# Mutating an antibody Fv against the ribonuclease VapC

A lone tryptophan sits in a loop near the C-terminus of this bacterial ribonuclease, VapC, among the mixed hydrophobic and charged residues of the site considered here. All the structures and outcomes below were computed rather than measured, so real binding may differ.

Target: MKYYLDTNICIYFLKGQYSQLLNIIMSHSPADIKISSMVKAELLYGAEKSKKKNENLEKVKKFLLPFEIIPFDDKATVEYSVIRAKMEKTGIVIGPNDLIIAATVLSRSGILVTNNEKEFGRIPGLTVENWLFKQKPNPRI

Starting Fv: VH: QITLKESGPTLVKPTQTLTLTCTVSGFSLTSAVIHWIRQPPGKALEWLGVIYRSGVAGYNAAFMSRLTITKDNSKNQVVLTMNNMDPVDTATYYCARSYSYRHPFEYWGQGTLVTVSS VL: DIQMTQSPSSLSASVGDRVTITCKASQDIDDSLAWYQQKPGKAPKLLIYDASTRATGVPDRFSGSGYGTDFTFTISSLQPEDIATYFCQQYVSSDLTFGQGTKLEIK

The predicted pose of the binder on its target:
Amino acid sequence: MKYYLDTNICIYFLKGQYSQLLNIIMSHSPADIKISSMVKAELLYGAEKSKKKNENLEKVKKFLLPFEIIPFDDKATVEYSVIRAKMEKTGIVIGPNDLIIAATVLSRSGILVTNNEKEFGRIPGLTVENWLFKQKPNPRI
Amino acid sequence: QITLKESGPTLVKPTQTLTLTCTVSGFSLTSAVIHWIRQPPGKALEWLGVIYRSGVAGYNAAFMSRLTITKDNSKNQVVLTMNNMDPVDTATYYCARSYSYRHPFEYWGQGTLVTVSS
Amino acid sequence: DIQMTQSPSSLSASVGDRVTITCKASQDIDDSLAWYQQKPGKAPKLLIYDASTRATGVPDRFSGSGYGTDFTFTISSLQPEDIATYFCQQYVSSDLTFGQGTKLEIK
Repeated sequence: MKYYLDTNICIYFLKGQYSQLLNIIMSHSPADIKISSMVKAELLYGAEKSKKKNENLEKVKKFLLPFEIIPFDDKATVEYSVIRAKMEKTGIVIGPNDLIIAATVLSRSGILVTNNEKEFGRIPGLTVENWLFKQKPNPRI
Repeated sequence: QITLKESGPTLVKPTQTLTLTCTVSGFSLTSAVIHWIRQPPGKALEWLGVIYRSGVAGYNAAFMSRLTITKDNSKNQVVLTMNNMDPVDTATYYCARSYSYRHPFEYWGQGTLVTVSS
Repeated sequence: DIQMTQSPSSLSASVGDRVTITCKASQDIDDSLAWYQQKPGKAPKLLIYDASTRATGVPDRFSGSGYGTDFTFTISSLQPEDIATYFCQQYVSSDLTFGQGTKLEIK
């Protein structure tokens, strides 16, 4: 199975915010983890805007190094047109970058890993998994 | 025909570990998402956790310190393990199938009552 | 965590009556809401999903409506076999939660 990480999942990994998420991602072969070109664009944009631009660009580049970047190609354009038309018929609004991410994943029969289940879960045919599970804070003594 | 069936002990002593098996038929675990839900007698349903097609498992935060969900695709089995059982854990335990994590549960097992008492 | 509050907790009605049950979410869940019927000793049965869509094989007398935080489940003409407890459930996020249930009895 091929797992496509959405932008927020990548950011949580980069910030080290959730040890479970880090462990799950690290338990998979790098060959099974894919990054859509739109997610890469969003990560690079976030680093370009940040106060620590050069440091964050290096972190993003190091994070991406082991993973294949999957383009928004001809097959993805077909999936984009289909899902956008269906979503507009039902009045459901999906962000334009998120449509591109979903179409890329659909075109490769991949699994999208995201914590935005509300948005992505409504896309017909898209397989979604949320590897970010909420935890109760440990009580402070 | 699609079926799920829970099996395991019906009586467990406090502090012991509960192991329940959900055996499925009529579909492949490689194409399905399985949840565990419980219902204490006379009370609301409580979601316990999920196992994805990938084998990645997720848990309700209230239970995650004592809960493990695994599966064996070749045996058509999903296994729930819950440590340190307490009388408040007395409930009917269900496994259920959805098409995705967000989809509602169309297919349920019959349930198995687990009583936790000395 | 999204809390689901049902009203009423119980009700009695006569065969042929219109029955209405409400469910309120503590947060906006759009239309990601299901209604289940549960008879004693049985697993829940899905009746309605996405707030208003009937599941396969569910009679027309069962309907649902709502969006956001306030949802309504309706039985247009109560039948004797409809004696059960009814639950709502949200699935907008990974924290799946259920309403406390509404026990329906026939007078």

Numbering runs sequentially along each chain, not by an antibody scheme, and binder residues are marked heavy or light. The starting Fv could not be placed reliably on the target. Each mutant was made from the running best and compared with it.

## 1. Heavy R102E

Heavy R102E was predicted to weaken binding and was dropped. It reversed a charge in CDR-H3, replacing a long cationic side chain with a shorter acid. Neither version had a dependable pose, so no contact could explain the difference.

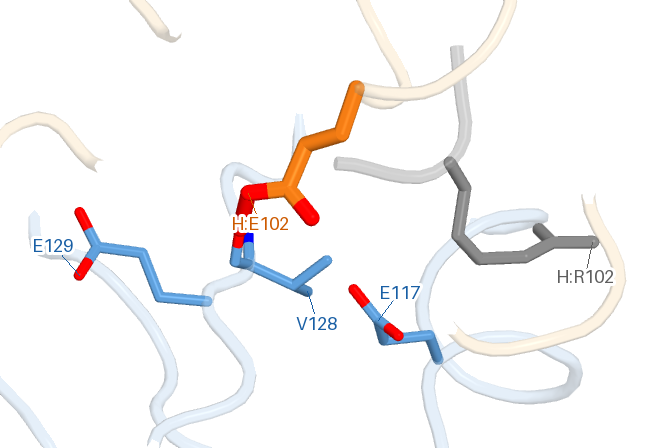
Heavy R102E near target E117, V128 and E129, with the old binder laid onto the new pose, the old side chain gray, the new one orange and target residues blue. Dashes in these pictures mark polar contacts in a single prediction; only those that persist from model to model count as bonds in the text.

## 2. Heavy S100N

With heavy S100N, predicted binding was stronger, and this mutant became the running best. The Fv now took a credible pose, although the new CDR-H3 asparagine only grazed target G121. An amide reaches farther than a hydroxyl and offers more ways to hydrogen bond, but that faint contact did not explain the gain.

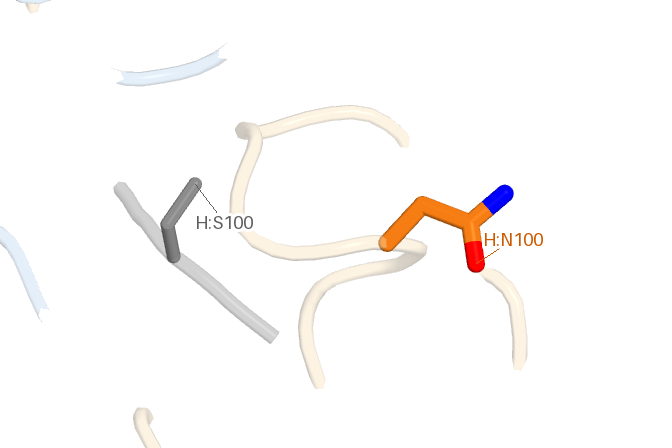
Heavy S100N, with the old binder laid onto the new pose and no target residue near enough to draw.

## 3. Heavy S54D

Predicted affinity was far lower for heavy S54D. The CDR-H2 serine had rested against target Y3 and hydrogen bonded to target E129 through both backbone and side chain. The mutant had no reliable placement, probably because aspartate replaced a hydrogen bond donor with a negative charge beside that glutamate.

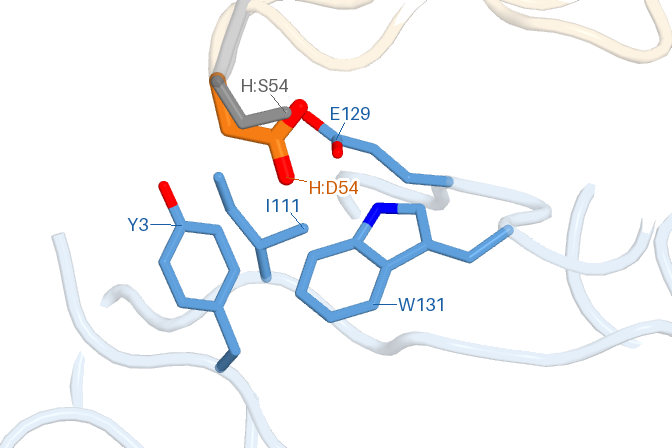
Heavy S54D laid onto the earlier design's pose, with target Y3, I111, E129 and W131.

## 4. Heavy R53S

Heavy R53S was far inferior by the score. This CDR-H2 arginine had lain against target T127 and made a backbone hydrogen bond to target E129, whereas serine left the pose uncertain. Serine can make the same backbone bond, which suggested that the long side chain supplied packing or support for the loop.

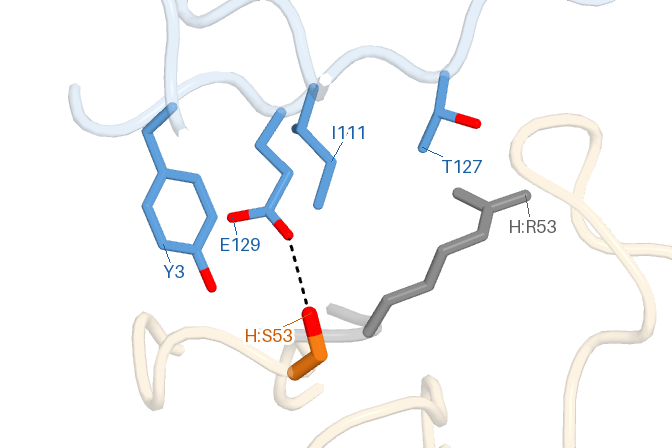
Heavy R53S with target Y3, I111, T127 and E129.

## 5. Light D95Q

Light D95Q was predicted to weaken binding greatly. The aspartate, in CDR-L3, had packed against target K134 and formed a salt bridge with it. With the longer, neutral glutamine, the Fv no longer docked convincingly, plausibly because that charge pair had anchored the light chain.

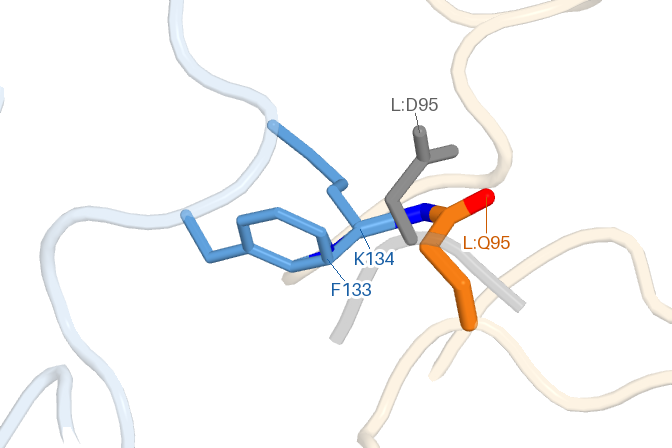
Light D95Q beside target F133 and K134.

## 6. Heavy S54L

Predicted binding was weaker with heavy S54L. The serine's contacts with target Y3 and E129 gave way to an unresolved pose. Leucine is bulkier and has no hydroxyl, so this result, like the aspartate one, pointed to a need for a small hydrogen bond donor.

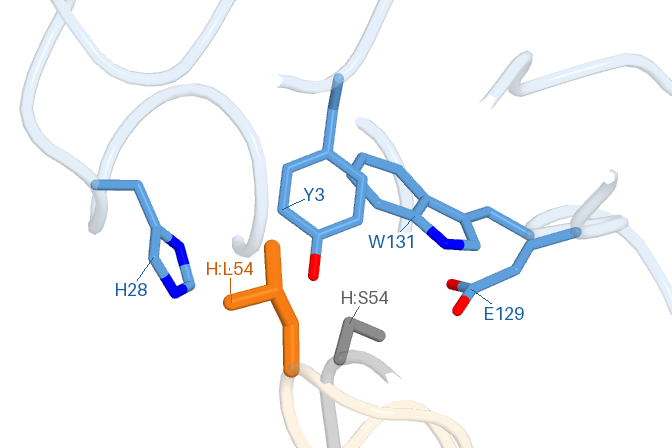
Heavy S54L among target Y3, H28, E129 and W131.

## 7. Heavy V56N

Heavy V56N lowered predicted affinity. The CDR-H2 valine had nestled against target I24 and W131, and the mutant could not be positioned with confidence. A polar amide was probably a poor match for that greasy patch, where it would have to shed water for little return.

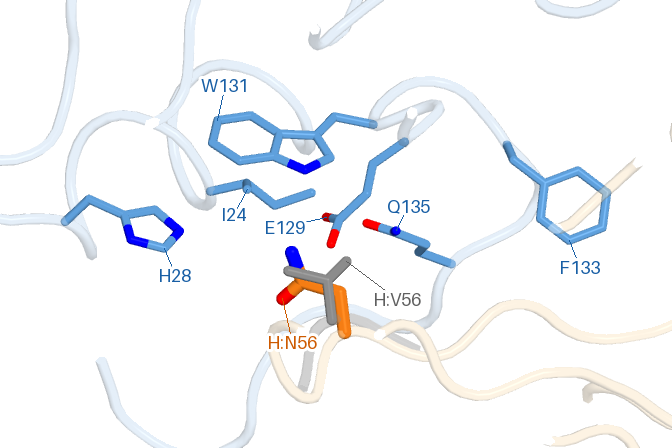
Heavy V56N with target I24, H28, E129, W131, F133 and Q135.

## 8. Light V92D

Light V92D was predicted to strengthen binding and joined heavy S100N in the running best. The CDR-L3 valine had simply leaned on target K118. Aspartate kept that packing and added a salt bridge, a likely source of the improvement.

The wider interface also shifted. Heavy Y52 gained a hydrogen bond to target E117, while heavy Y59 gained a backbone-to-backbone bond with target K134 and contact with target K136. Light S94 lost its backbone bond to target E117.

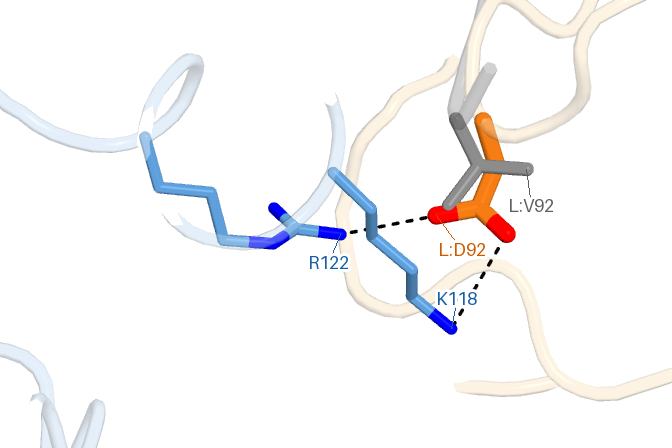
Light V92D near target K118 and R122, with the old binder laid onto the new pose.

## 9. Light S94A

For light S94A, predicted binding was much weaker. The CDR-L3 serine had sat against target F133, and removing its hydroxyl left no trustworthy pose. That packing alone did not account for so large an effect, though the hydroxyl may have helped shape the loop.

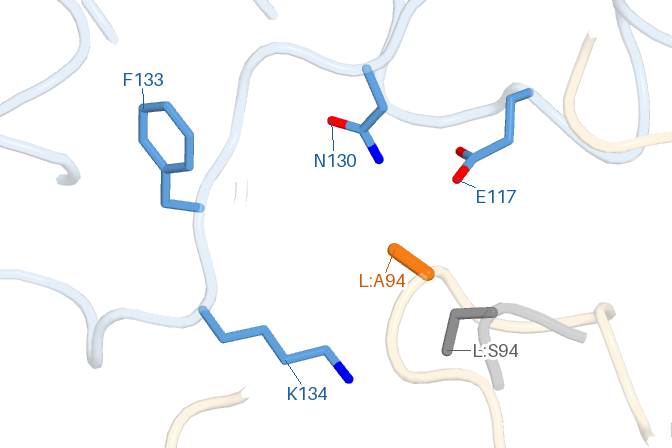
Light S94A with target E117, N130, F133 and K134.

## 10. Heavy Y99F

Heavy Y99F gave far higher predicted affinity and was carried forward. The CDR-H3 tyrosine had touched target G125 and hydrogen bonded to its backbone and to target T127. Phenylalanine gave up those bonds and lay along target G125, L126 and T127. Elsewhere, heavy T30 picked up contact with target M1, and heavy R53 with target I111.

Without a hydroxyl to satisfy, the ring may have been free to settle more snugly. A hydrogen bond need not be a net benefit, since both partners give up water to form it.

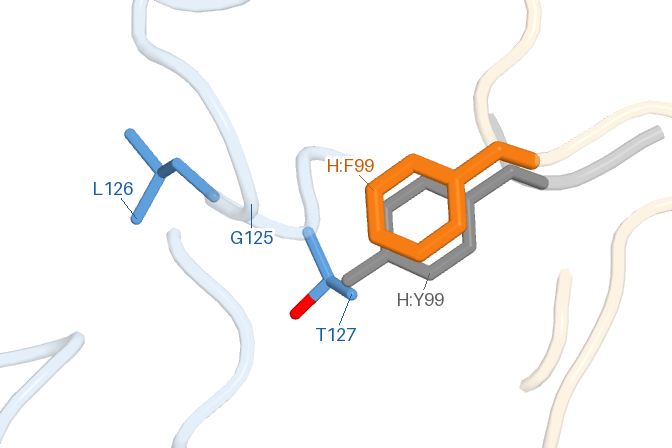
Heavy Y99F alongside target G125, L126 and T127.

## 11. Heavy N100S

Heavy N100S, a return to the starting residue, was predicted to weaken binding sharply. In the running best, the asparagine now hydrogen bonded to the backbone of target L126 and V128 and pressed against target T127 and V128. Serine left the docking in doubt, probably because it was too short to bridge that stretch of main chain as an amide could.

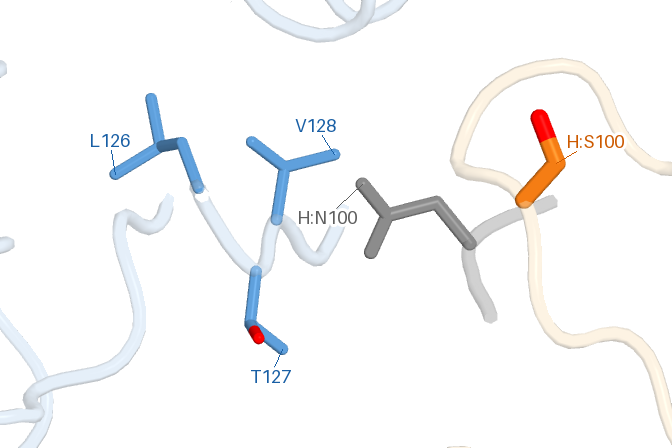
Heavy N100S with target L126, T127 and V128.

## 12. Heavy S54L

Repeated on the updated running best, heavy S54L was far inferior by the score. The serine had still contacted target Y3 and bonded to target E129, and leucine again gave no dependable pose. The intervening gains had apparently not made this small polar residue dispensable.

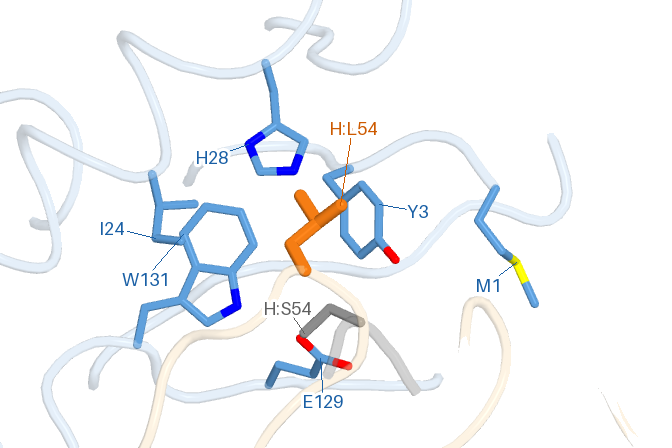
Heavy S54L among target M1, Y3, I24, H28, E129 and W131.

## 13. Heavy V56Y

Predicted affinity was lower with heavy V56Y. Tyrosine retained the valine's packing with target I24 and W131, touched and hydrogen bonded to target Q135, and bonded to the backbone of target W131 and F133. Heavy H103 also gained a bond to the backbone of target G121. These additions did not explain the decline, but accommodating a large ring and burying its hydroxyl may have cost more than they returned.

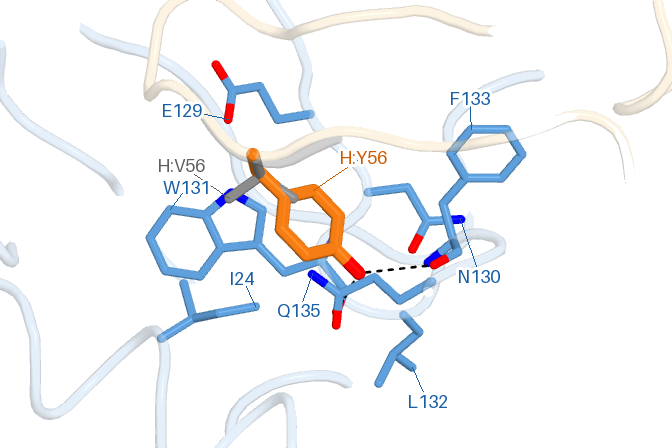
Heavy V56Y with target I24, E129, N130, W131, L132, F133 and Q135.

## 14. Heavy V56M

Heavy V56M made predicted binding weaker, so valine stayed. Methionine preserved the contacts with target I24 and W131 and extended to target Q135. Taken with asparagine and tyrosine, this suggested that hydrophobicity alone was insufficient and that valine's compact, branched shape mattered too.

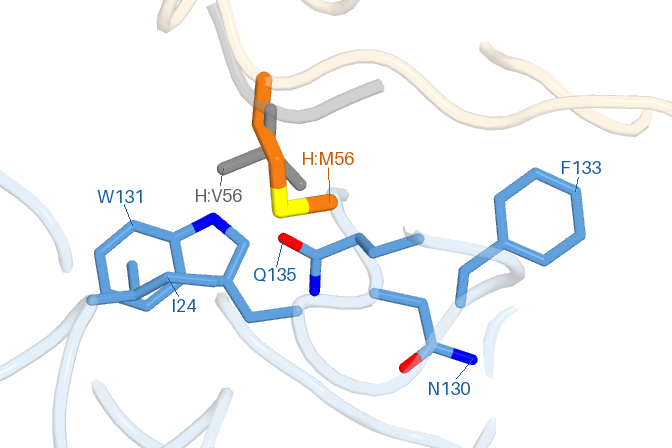
Heavy V56M near target I24, N130, W131, F133 and Q135.

## 15. Heavy Y101M

Heavy Y101M was superior by the score and became the running best. Both side chains at this CDR-H3 position packed against target E117 and F133, so the contacts gave no clear reason. The slimmer, flexible methionine may have fitted those neighbors better than a rigid ring.

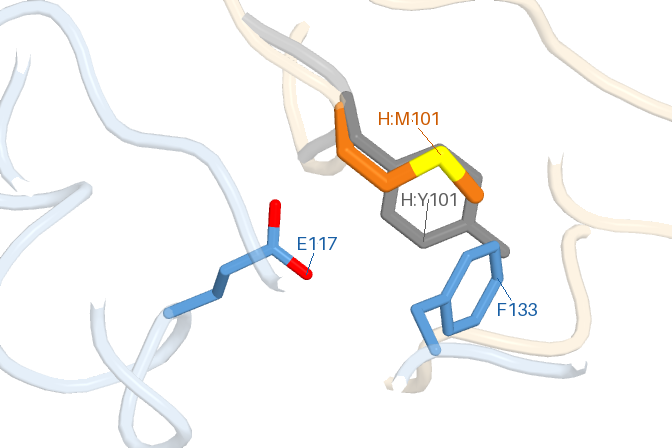
Heavy Y101M beside target E117 and F133.

## 16. Heavy A57S

Heavy A57S left predicted binding essentially unchanged and was not kept. The CDR-H2 alanine had made a backbone hydrogen bond to target Q135, while serine only brushed target F133 and Q135. In the framework, heavy W47 lost contact with target K134, and heavy M64 with target Q135. This part of the interface seemed to tolerate some loosening.

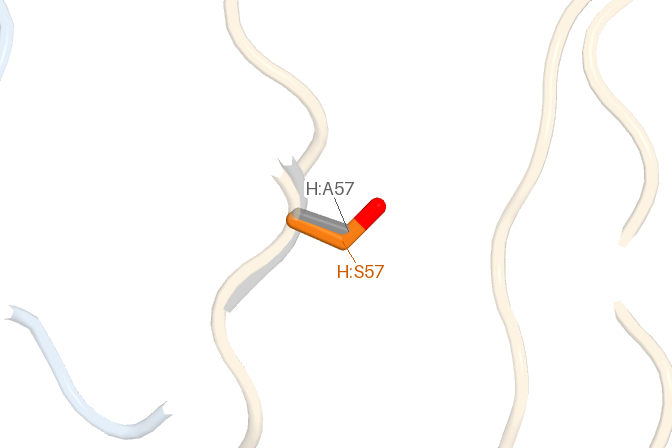
Heavy A57S, with no target residue close enough to show.

## The final design and what the target favored

The best design overall was mutant 15, carrying heavy Y99F, S100N and Y101M with light V92D. Its predicted binding was far stronger than that of the start, and its interface was modelled with confidence.

Final Fv: VH: QITLKESGPTLVKPTQTLTLTCTVSGFSLTSAVIHWIRQPPGKALEWLGVIYRSGVAGYNAAFMSRLTITKDNSKNQVVLTMNNMDPVDTATYYCARSFNMRHPFEYWGQGTLVTVSS VL: DIQMTQSPSSLSASVGDRVTITCKASQDIDDSLAWYQQKPGKAPKLLIYDASTRATGVPDRFSGSGYGTDFTFTISSLQPEDIATYFCQQYDSSDLTFGQGTKLEIK

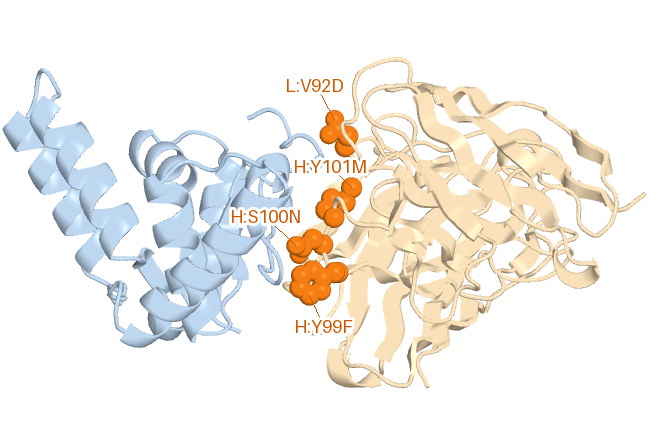
The whole final complex, with the target pale blue, the binder pale orange and the side chains that differ from the start as orange spheres.

In CDR-H3, the predictions favored a plain aromatic ring at heavy 99 against target G125, an amide at heavy 100 for the backbone of target L126 and V128, and a flexible hydrophobe at heavy 101 against target E117 and F133. In CDR-H2, they favored a long arginine at heavy 53 across target I111 and T127, a small hydroxyl at heavy 54 for target E129, and a compact valine at heavy 56 on target I24 and W131.

The preferred light chain was acidic, with light D92 paired to target K118 and light D95 to target K134, and it kept light S94 against target F133. Light D30 and D31 also formed modelled salt bridges with target R122, though neither was varied.

The predictions argued against acid or bulk at heavy 54, polar or larger residues at heavy 56, serine at heavy 53 or 100, glutamate at heavy 102, and losing the hydroxyl at light 94 or the acid at light 95. They tended to reward matched shape and charge over simply adding contacts.